Editing a minibinder against a PIN domain-containing protein

The target is a PIN domain-containing protein from Gammaproteobacteria.

Target sequence: MISIDTNILVRVLTGDDKEQAAKAKRLFLDEHIYITKTVVLETEWVLRYAYAFSAAAIAGAFVKLLGQQNVTVEDTLHVAEATKLLQKGLDFADALHLICSQNHTFVTLDKKLKTKADNAGLETVRLL

Starting binder sequence: GLTREERFDAMFELGGLPEEDLTAEEFAERIIALIRRLVPNPDPDTAEFLRQIKEASDDAEKTQDLLINFGADQAIKRVRSQ

Modelled complex:
Amino acid sequence: MISIDTNILVRVLTGDDKEQAAKAKRLFLDEHIYITKTVVLETEWVLRYAYAFSAAAIAGAFVKLLGQQNVTVEDTLHVAEATKLLQKGLDFADALHLICSQNHTFVTLDKKLKTKADNAGLETVRLL
Amino acid sequence: GLTREERFDAMFELGGLPEEDLTAEEFAERIIALIRRLVPNPDPDTAEFLRQIKEASDDAEKTQDLLINFGADQAIKRVRSQ
């Protein structure tokens, strides 16, 4: 089992550099892949800012990734739930923070985050 | 079943970039076709998902919501069954 960085994952998901995408694809075909949740988080940021992916496109890419039998994502339950929240309109980083903190009160200064979390049925968020 | 390469290639077809202005019906049809290729003998959960996509085939937003929920829930179920 190997772990990959954000660059390899971005090449596979975008195909924007054909030579690097082919190398990344070969790795996914030949190996069992481990992906840390911090690489998933960074990948979301790169896809959004560098490639202008919509939330829907990023959520789609992530459920594809989670569905690969030779891919293991760290804290898969948290990443899967955060991906559902991304589709519902939460920023992915915020979604991941809230899901990973769901056994605690999450305190924020962000009114929009509090409102979005409440609308998504998350009852553990408190506005300071 | 599909080879690993065929399954990997289908991954790029099922979701990711919205490539063109697909109609809601074209989007739903693409999902149905890909799931049938990936899961030729669907279990009850997958069969229900396909039924819901067909019912919502004129609503691209609903189709996307169904896809994300199905994909996420399948991953959760797989982890919990281990």

Every structure and binding outcome here comes from computation, and none from experiment.

The first trial pairs Phe12Met in the binder's first helix with Ser57Ala in a loop. Phe12 rests against target Val12 and Leu13, while Ser57 has no lasting target contact. The predicted binding outlook is strongly positive, and this variant becomes the parent sequence. Met12 keeps target Leu13 and reaches Lys64, adding a backbone hydrogen bond there. Ala57 stays off the interface, so flexible methionine is the likelier cause, though neither edit is tested alone.

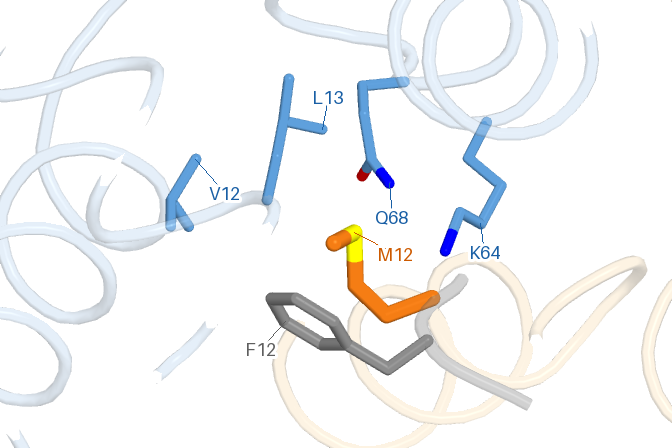
Phe12Met, with the old side chain in gray, the new one in orange, and target Val12, Leu13, Lys64 and Gln68 in blue. The close-ups each come from a single predicted structure, whose polar contacts are dashed; a bond that most other predictions lack is treated as absent in the text.

Phe8Gln replaces a first-helix ring that lies against target Val12, Lys25, Phe28, Leu29 and Gln68. The model expects binding to fall sharply, so the parent sequence stays. Gln8 only grazes the target, and binder Glu5 and Asp9 lose their salt bridges to target Lys25. A polar amide probably cannot cover this largely greasy patch or hold its neighbors in place.

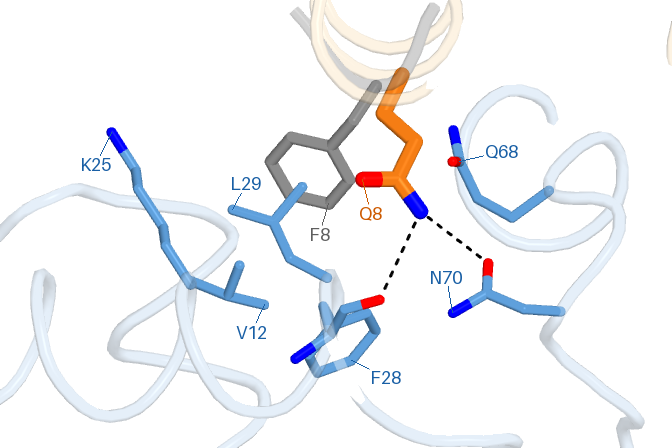
Phe8Gln with target Val12, Lys25, Phe28, Leu29, Gln68 and Asn70.

Next come Met11Gln in the first helix and Ala47Glu in the third. Met11 touches target Gly67, and Ala47 has no steady partner on the target. The predicted outcome for binding is an improvement, and both edits are carried forward. Gln11 hydrogen-bonds to the backbone of target Val63 and lies against Lys64, Gly67 and Gln68, although binder Met12 loses its backbone hydrogen bond. The amide plausibly suits this stretch of backbone, but Glu47 could contribute without touching the target.

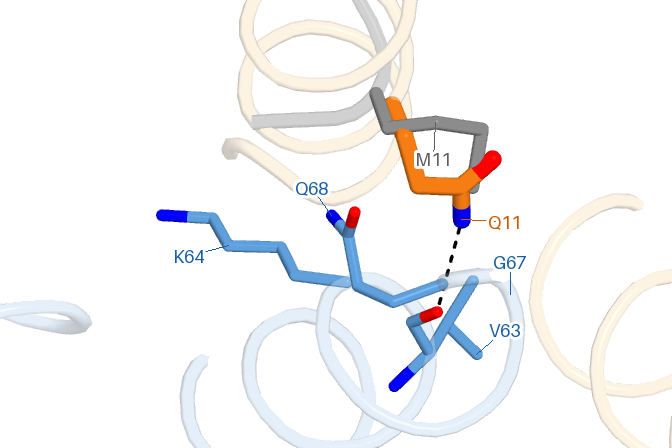
Met11Gln with target Val63, Lys64, Gly67 and Gln68.

Pro18Leu changes a first-helix residue that makes no stable contact with the target. The computed binding outlook is positive, and the edit joins the parent sequence. Leu18 settles on target Gly60, while binder Glu19 gains contact with target Phe53 and Ala57 and a salt bridge to Lys64. Binder Leu17 and Ile68 give up some packing. Leucine may cover the surface that glycine leaves open, and removing proline may let this segment reposition.

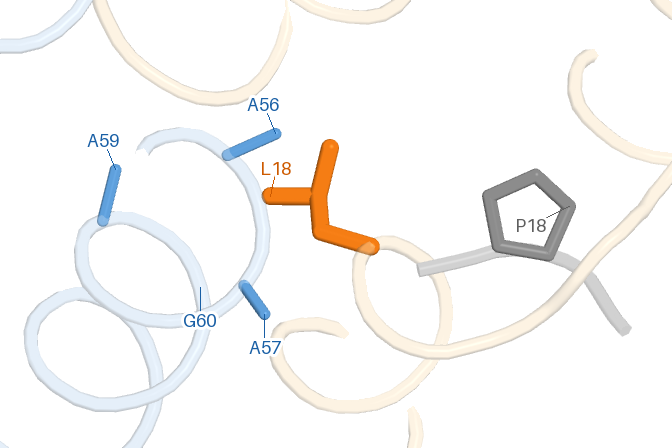
Pro18Leu with target Ala56, Ala57, Ala59 and Gly60, the old binder laid onto the new pose.

Glu5His and Phe8Met are tried together in the first helix. Glu5 touches target Leu29 and forms a salt bridge with Lys25, beside the patch covered by binder Phe8. The model expects binding to fall steeply, and both edits are dropped. His5 has no steady contact, Met8 shifts to target Gly67 and Gln69, and binder Arg4, Asp9 and Gln11 lose polar links. Given the Phe8Gln result, the missing ring is the main suspect.

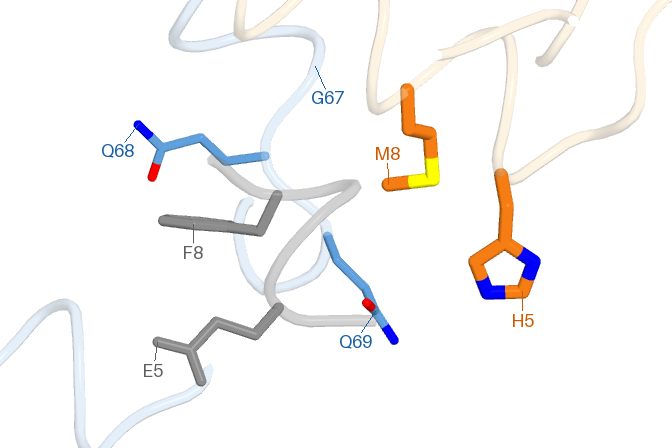
Phe8Met and Glu5His with target Gly67, Gln68 and Gln69, the old binder laid onto the new pose.

The binder next receives Gln11Glu and Leu18Val. Gln11 hydrogen-bonds to the backbone of target Val63, and Leu18 covers target Gly60. The predicted outcome is a decline in binding, so neither is kept. Glu11 retains only target Gly67, and Val18 scarcely reaches the surface. Charged glutamate cannot donate a hydrogen bond to a backbone carbonyl, and valine is shorter than leucine, so either edit could be responsible.

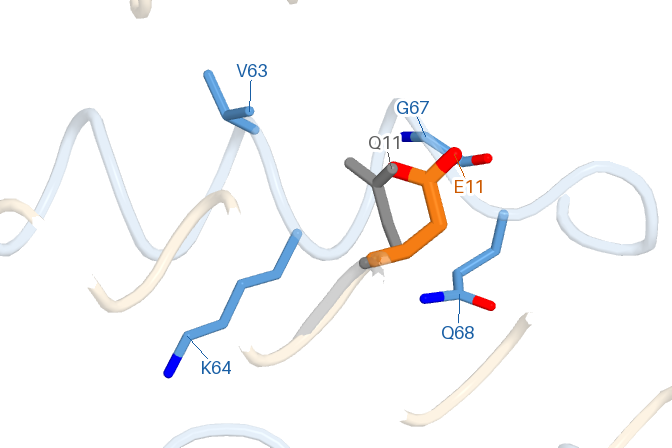
Gln11Glu with target Val63, Lys64, Gly67 and Gln68.

Gly16Phe in the first helix comes with Asp65Ser in the fourth. Gly16 just brushes target Lys64, as Asp65 does target Gln87. The modelled binding outlook is strongly negative, and the parent sequence stands. Phe16 makes only glancing contacts, while Ser65 gains a hydrogen bond to target Gln87. These contacts do not explain the loss.

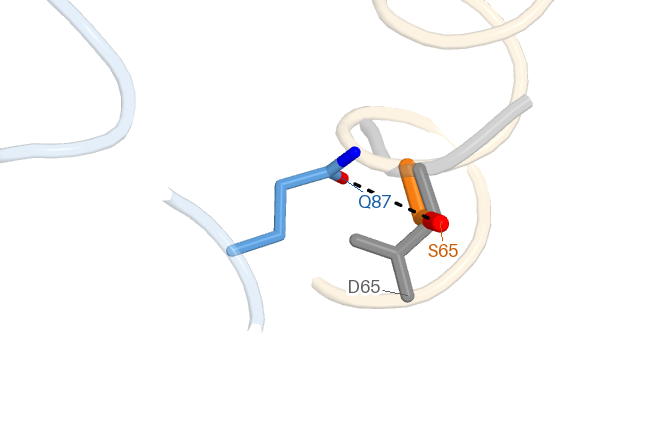
Asp65Ser with target Gln87.

Gly15His and Ala75Thr also span the first and fourth helices. Gly15 skims target Gly60, Ala61, Val63 and Lys64, and Ala75 sits against target Leu66. The model expects binding to fall a long way, and the pair is discarded. His15 presses on target Gly60 and Lys64, and Thr75 keeps target Leu66. Binder Gln11 trades its hydrogen bond to target Val63 for one to Gln68. Histidine may crowd that glutamine, though threonine, a poorer helix former than alanine, could share the blame.

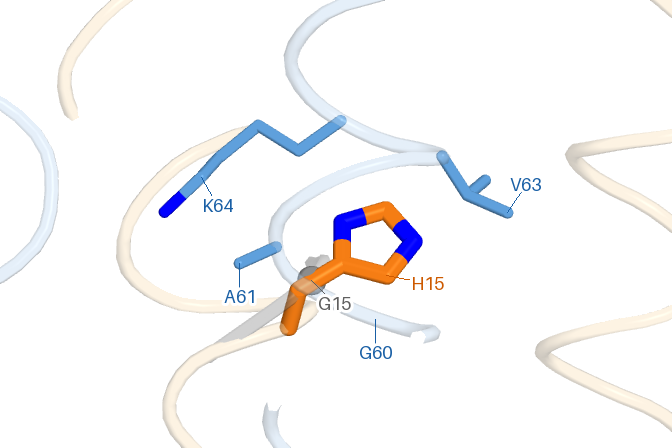
Gly15His with target Gly60, Ala61, Val63 and Lys64.

Another trial combines Phe8Leu with Ile68Val. Phe8 covers the patch around target Phe28, while Ile68, in the fourth helix, meets target Ala59 and Gln87. The computed outcome for binding is a large decline, and the edits are left behind. The variant cannot be placed reliably on the target, so its contacts are unknown. Shrinking hydrophobic side chains on both helices may remove too much packing.

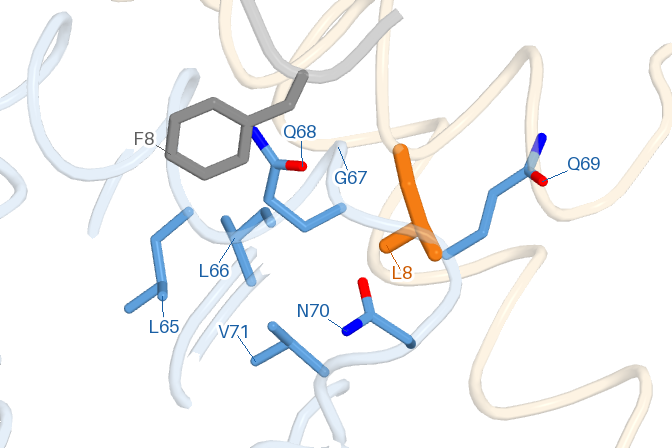
Phe8Leu laid onto the earlier design's pose, with target residues Leu65 through Val71.

Gln64His alters a fourth-helix residue that only grazes target Ala56 and Gln87. The predicted binding outlook is neutral, and the parent sequence is retained. His64 has just a faint contact with target Gln87, suggesting that neither side chain contributes much here.

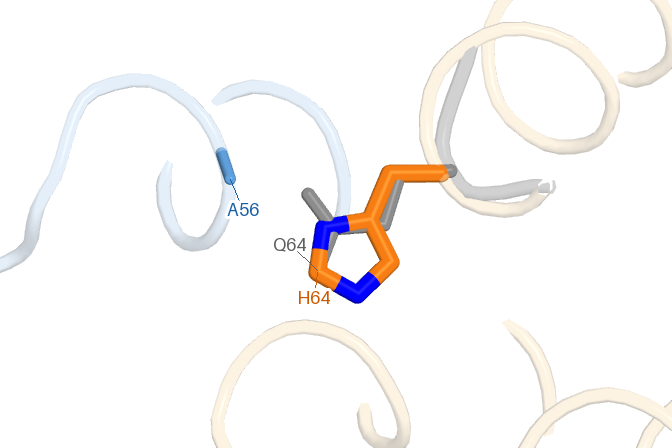
Gln64His with target Ala56.

Ala75Met lengthens the fourth-helix side chain resting on target Leu66. The model expects binding to fall, so alanine stays. Met75 keeps that contact and adds target Thr76, and binder Arg78 gains contacts with target Gln68 and Gln69. Across the interface, however, binder Met12 loses target Leu13. The extra bulk may shift the binder, making local gains at the expense of the overall fit.

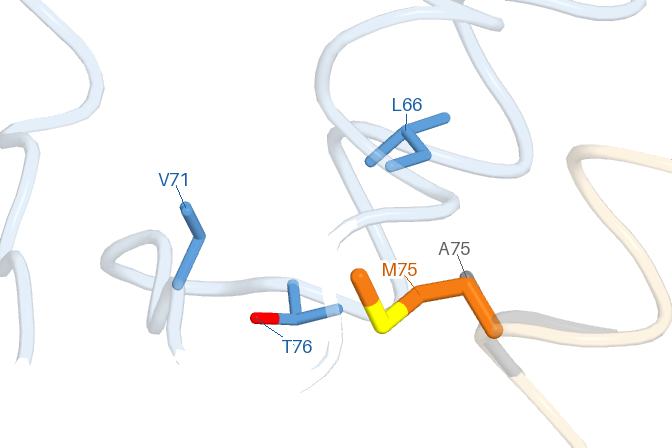
Ala75Met with target Leu66, Val71 and Thr76.

A single edit, Glu5Ala, trims the first-helix residue that touches target Leu29 and pairs with Lys25. The predicted outcome for binding is essentially no change, and the edit is not adopted. Ala5 keeps target Leu29 but gives up the salt bridge. That bridge seems dispensable, perhaps because binder Asp9 already pairs with the same lysine.

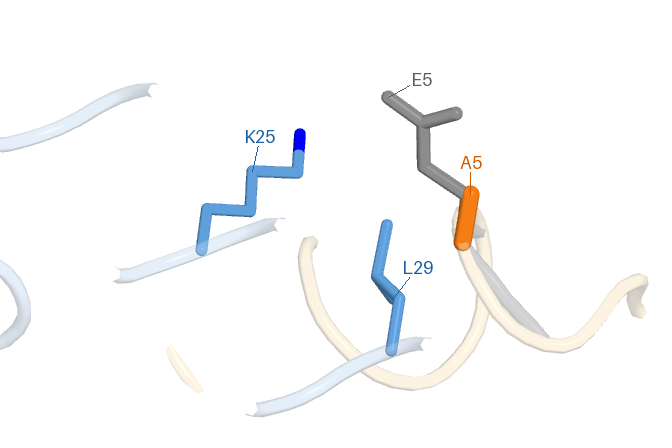
Glu5Ala with target Lys25 and Leu29.

Asp9Pro in the first helix is paired with Ala72Ile in the fourth. Asp9 forms a salt bridge with target Lys25, and Ala72 nestles against target Ala80 and Lys84. The computed binding outlook is strongly negative, and neither edit is kept. No dependable bound arrangement emerges. Proline removes the charge and could disrupt the helix, while isoleucine could overfill a tight space, but the trial cannot separate these effects.

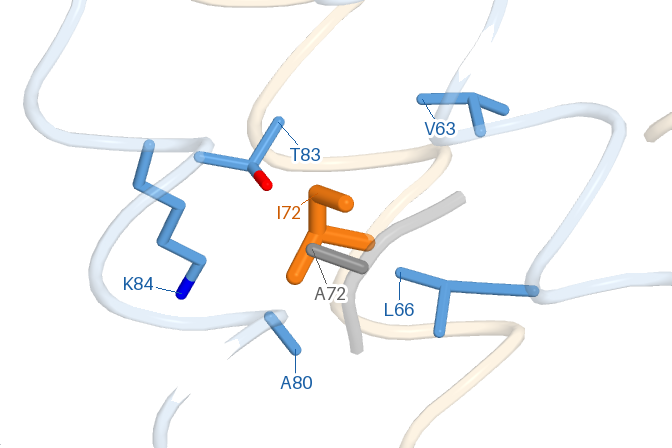
Ala72Ile with target Val63, Leu66, Ala80, Thr83 and Lys84.

Asn69Leu and Arg78Asn both lie in the fourth helix. Asn69 leans on target Lys84, and Arg78 hydrogen-bonds to the backbone of target Leu66. The model expects binding to fall, leaving the parent sequence in place. Both new residues preserve those contacts, but binder Asp73 loses its salt bridge to target Lys84, and binder Met12 and Ile76 lose some packing. The cost may therefore be indirect, and could stem from either edit.

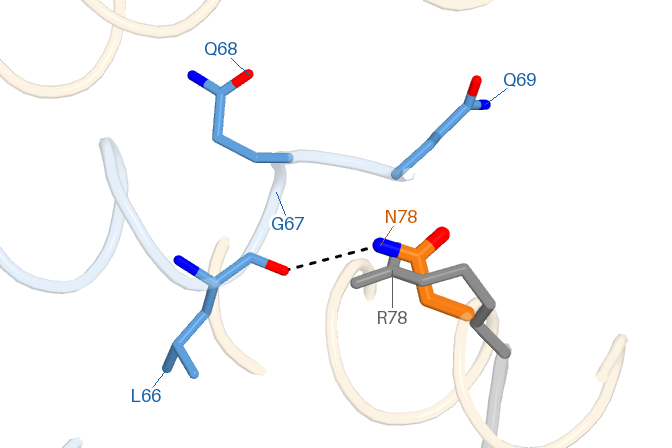
Arg78Asn with target Leu66, Gly67, Gln68 and Gln69.

The first helix now receives Leu18Ile and Glu19Lys. Leu18 covers target Gly60, while Glu19 touches target Phe53 and Ala57 and pairs with Lys64. The predicted outcome for binding is little change, and the parent sequence stays. Ile18 moves to target Ala56, and Lys19 keeps target Phe53 and Ala57 without the salt bridge. Charge here may matter little, although new packing by binder Met12 and Gln64 could mask a loss.

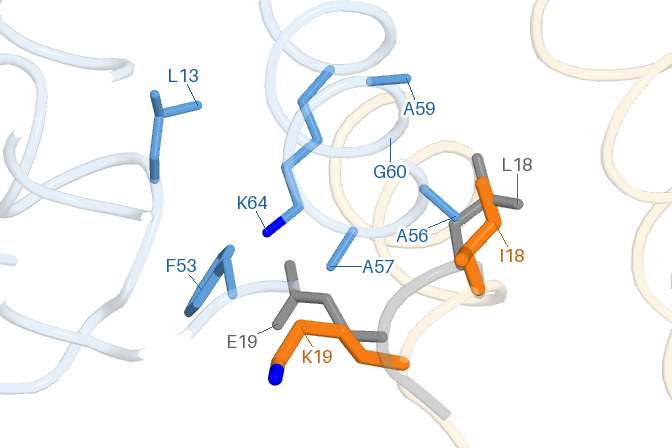
Glu19Lys and Leu18Ile with target Phe53, Ala56, Ala57, Gly60 and Lys64.

Phe8Ser and Ile68Gln put polar groups on both contact helices, where Phe8 covers the patch around target Phe28 and Ile68 meets target Ala59 and Gln87. The modelled binding outlook is strongly negative, and the pair is rejected. The variant's placement is too uncertain to assign contacts. Lost hydrophobic packing is a likely cause, consistent with the other replacements of binder Phe8.

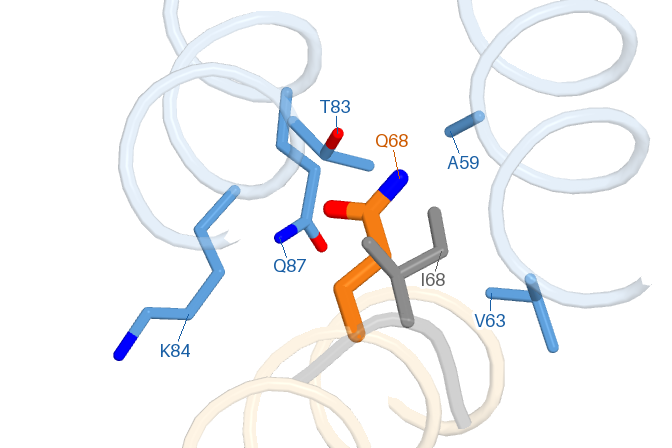
Ile68Gln laid onto the earlier design's pose, with target Ala59, Val63, Thr83, Lys84 and Gln87.

Glu19Met removes the charge from the first-helix residue that lies on target Phe53 and Ala57 and pairs with Lys64. The model expects binding to hold, and the parent sequence is unchanged. Met19 touches target Phe53, Ala57, Ala61 and Lys64, and binder Met12 gains target Val12. With glutamate, lysine and methionine faring similarly, reach probably matters more here than charge.

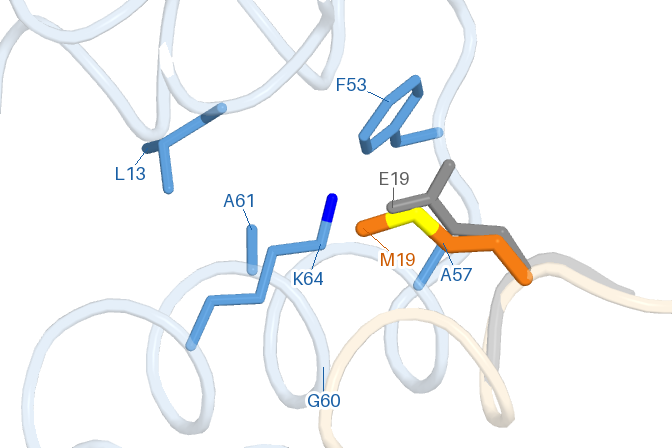
Glu19Met with target Leu13, Phe53, Ala57, Gly60, Ala61 and Lys64.

The best design overall carries Met11Gln, Phe12Met, Pro18Leu, Ala47Glu and Ser57Ala, and its predicted binding is far better than that of the starting binder.

Final binder sequence: GLTREERFDAQMELGGLLEEDLTAEEFAERIIALIRRLVPNPDPDTEEFLRQIKEAADDAEKTQDLLINFGADQAIKRVRSQ

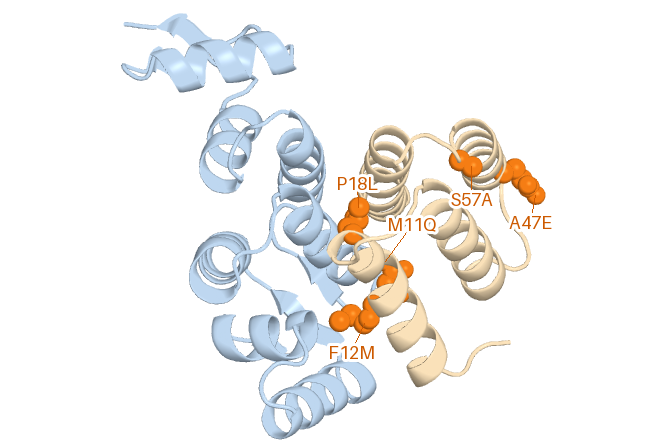
The whole final complex, with the target in pale blue, the binder in pale orange, and side chains that differ from the start as orange spheres.

The predictions favor a binder that holds this target with its first and fourth helices. On the first, the clearest preference is for the aromatic ring of Phe8 against the patch around target Phe28 and Leu29. Binder Leu18 is favored over proline beside target Gly60. Paired edits also point to a hydrogen bond donor at binder position 11, facing the backbone of target Val63, and a flexible hydrophobic residue at position 12. Position 19 accepts long side chains of differing charge, and positions 5 and 64 tolerate alanine and histidine respectively.

On the fourth helix, the favored design sets Ile68, Ala72, Ala75, Ile76 and Val79 against the target, with Asp73 and Arg78 supplying polar links. The predictions argue against replacing binder Phe8 or enlarging Ala75. Less certainly, because those edits came in pairs, they discourage bulk at binder positions 15, 16 and 72, proline at 9, and smaller or polar residues at 68. They favor keeping the fit of both helices intact over adding a contact that disturbs it.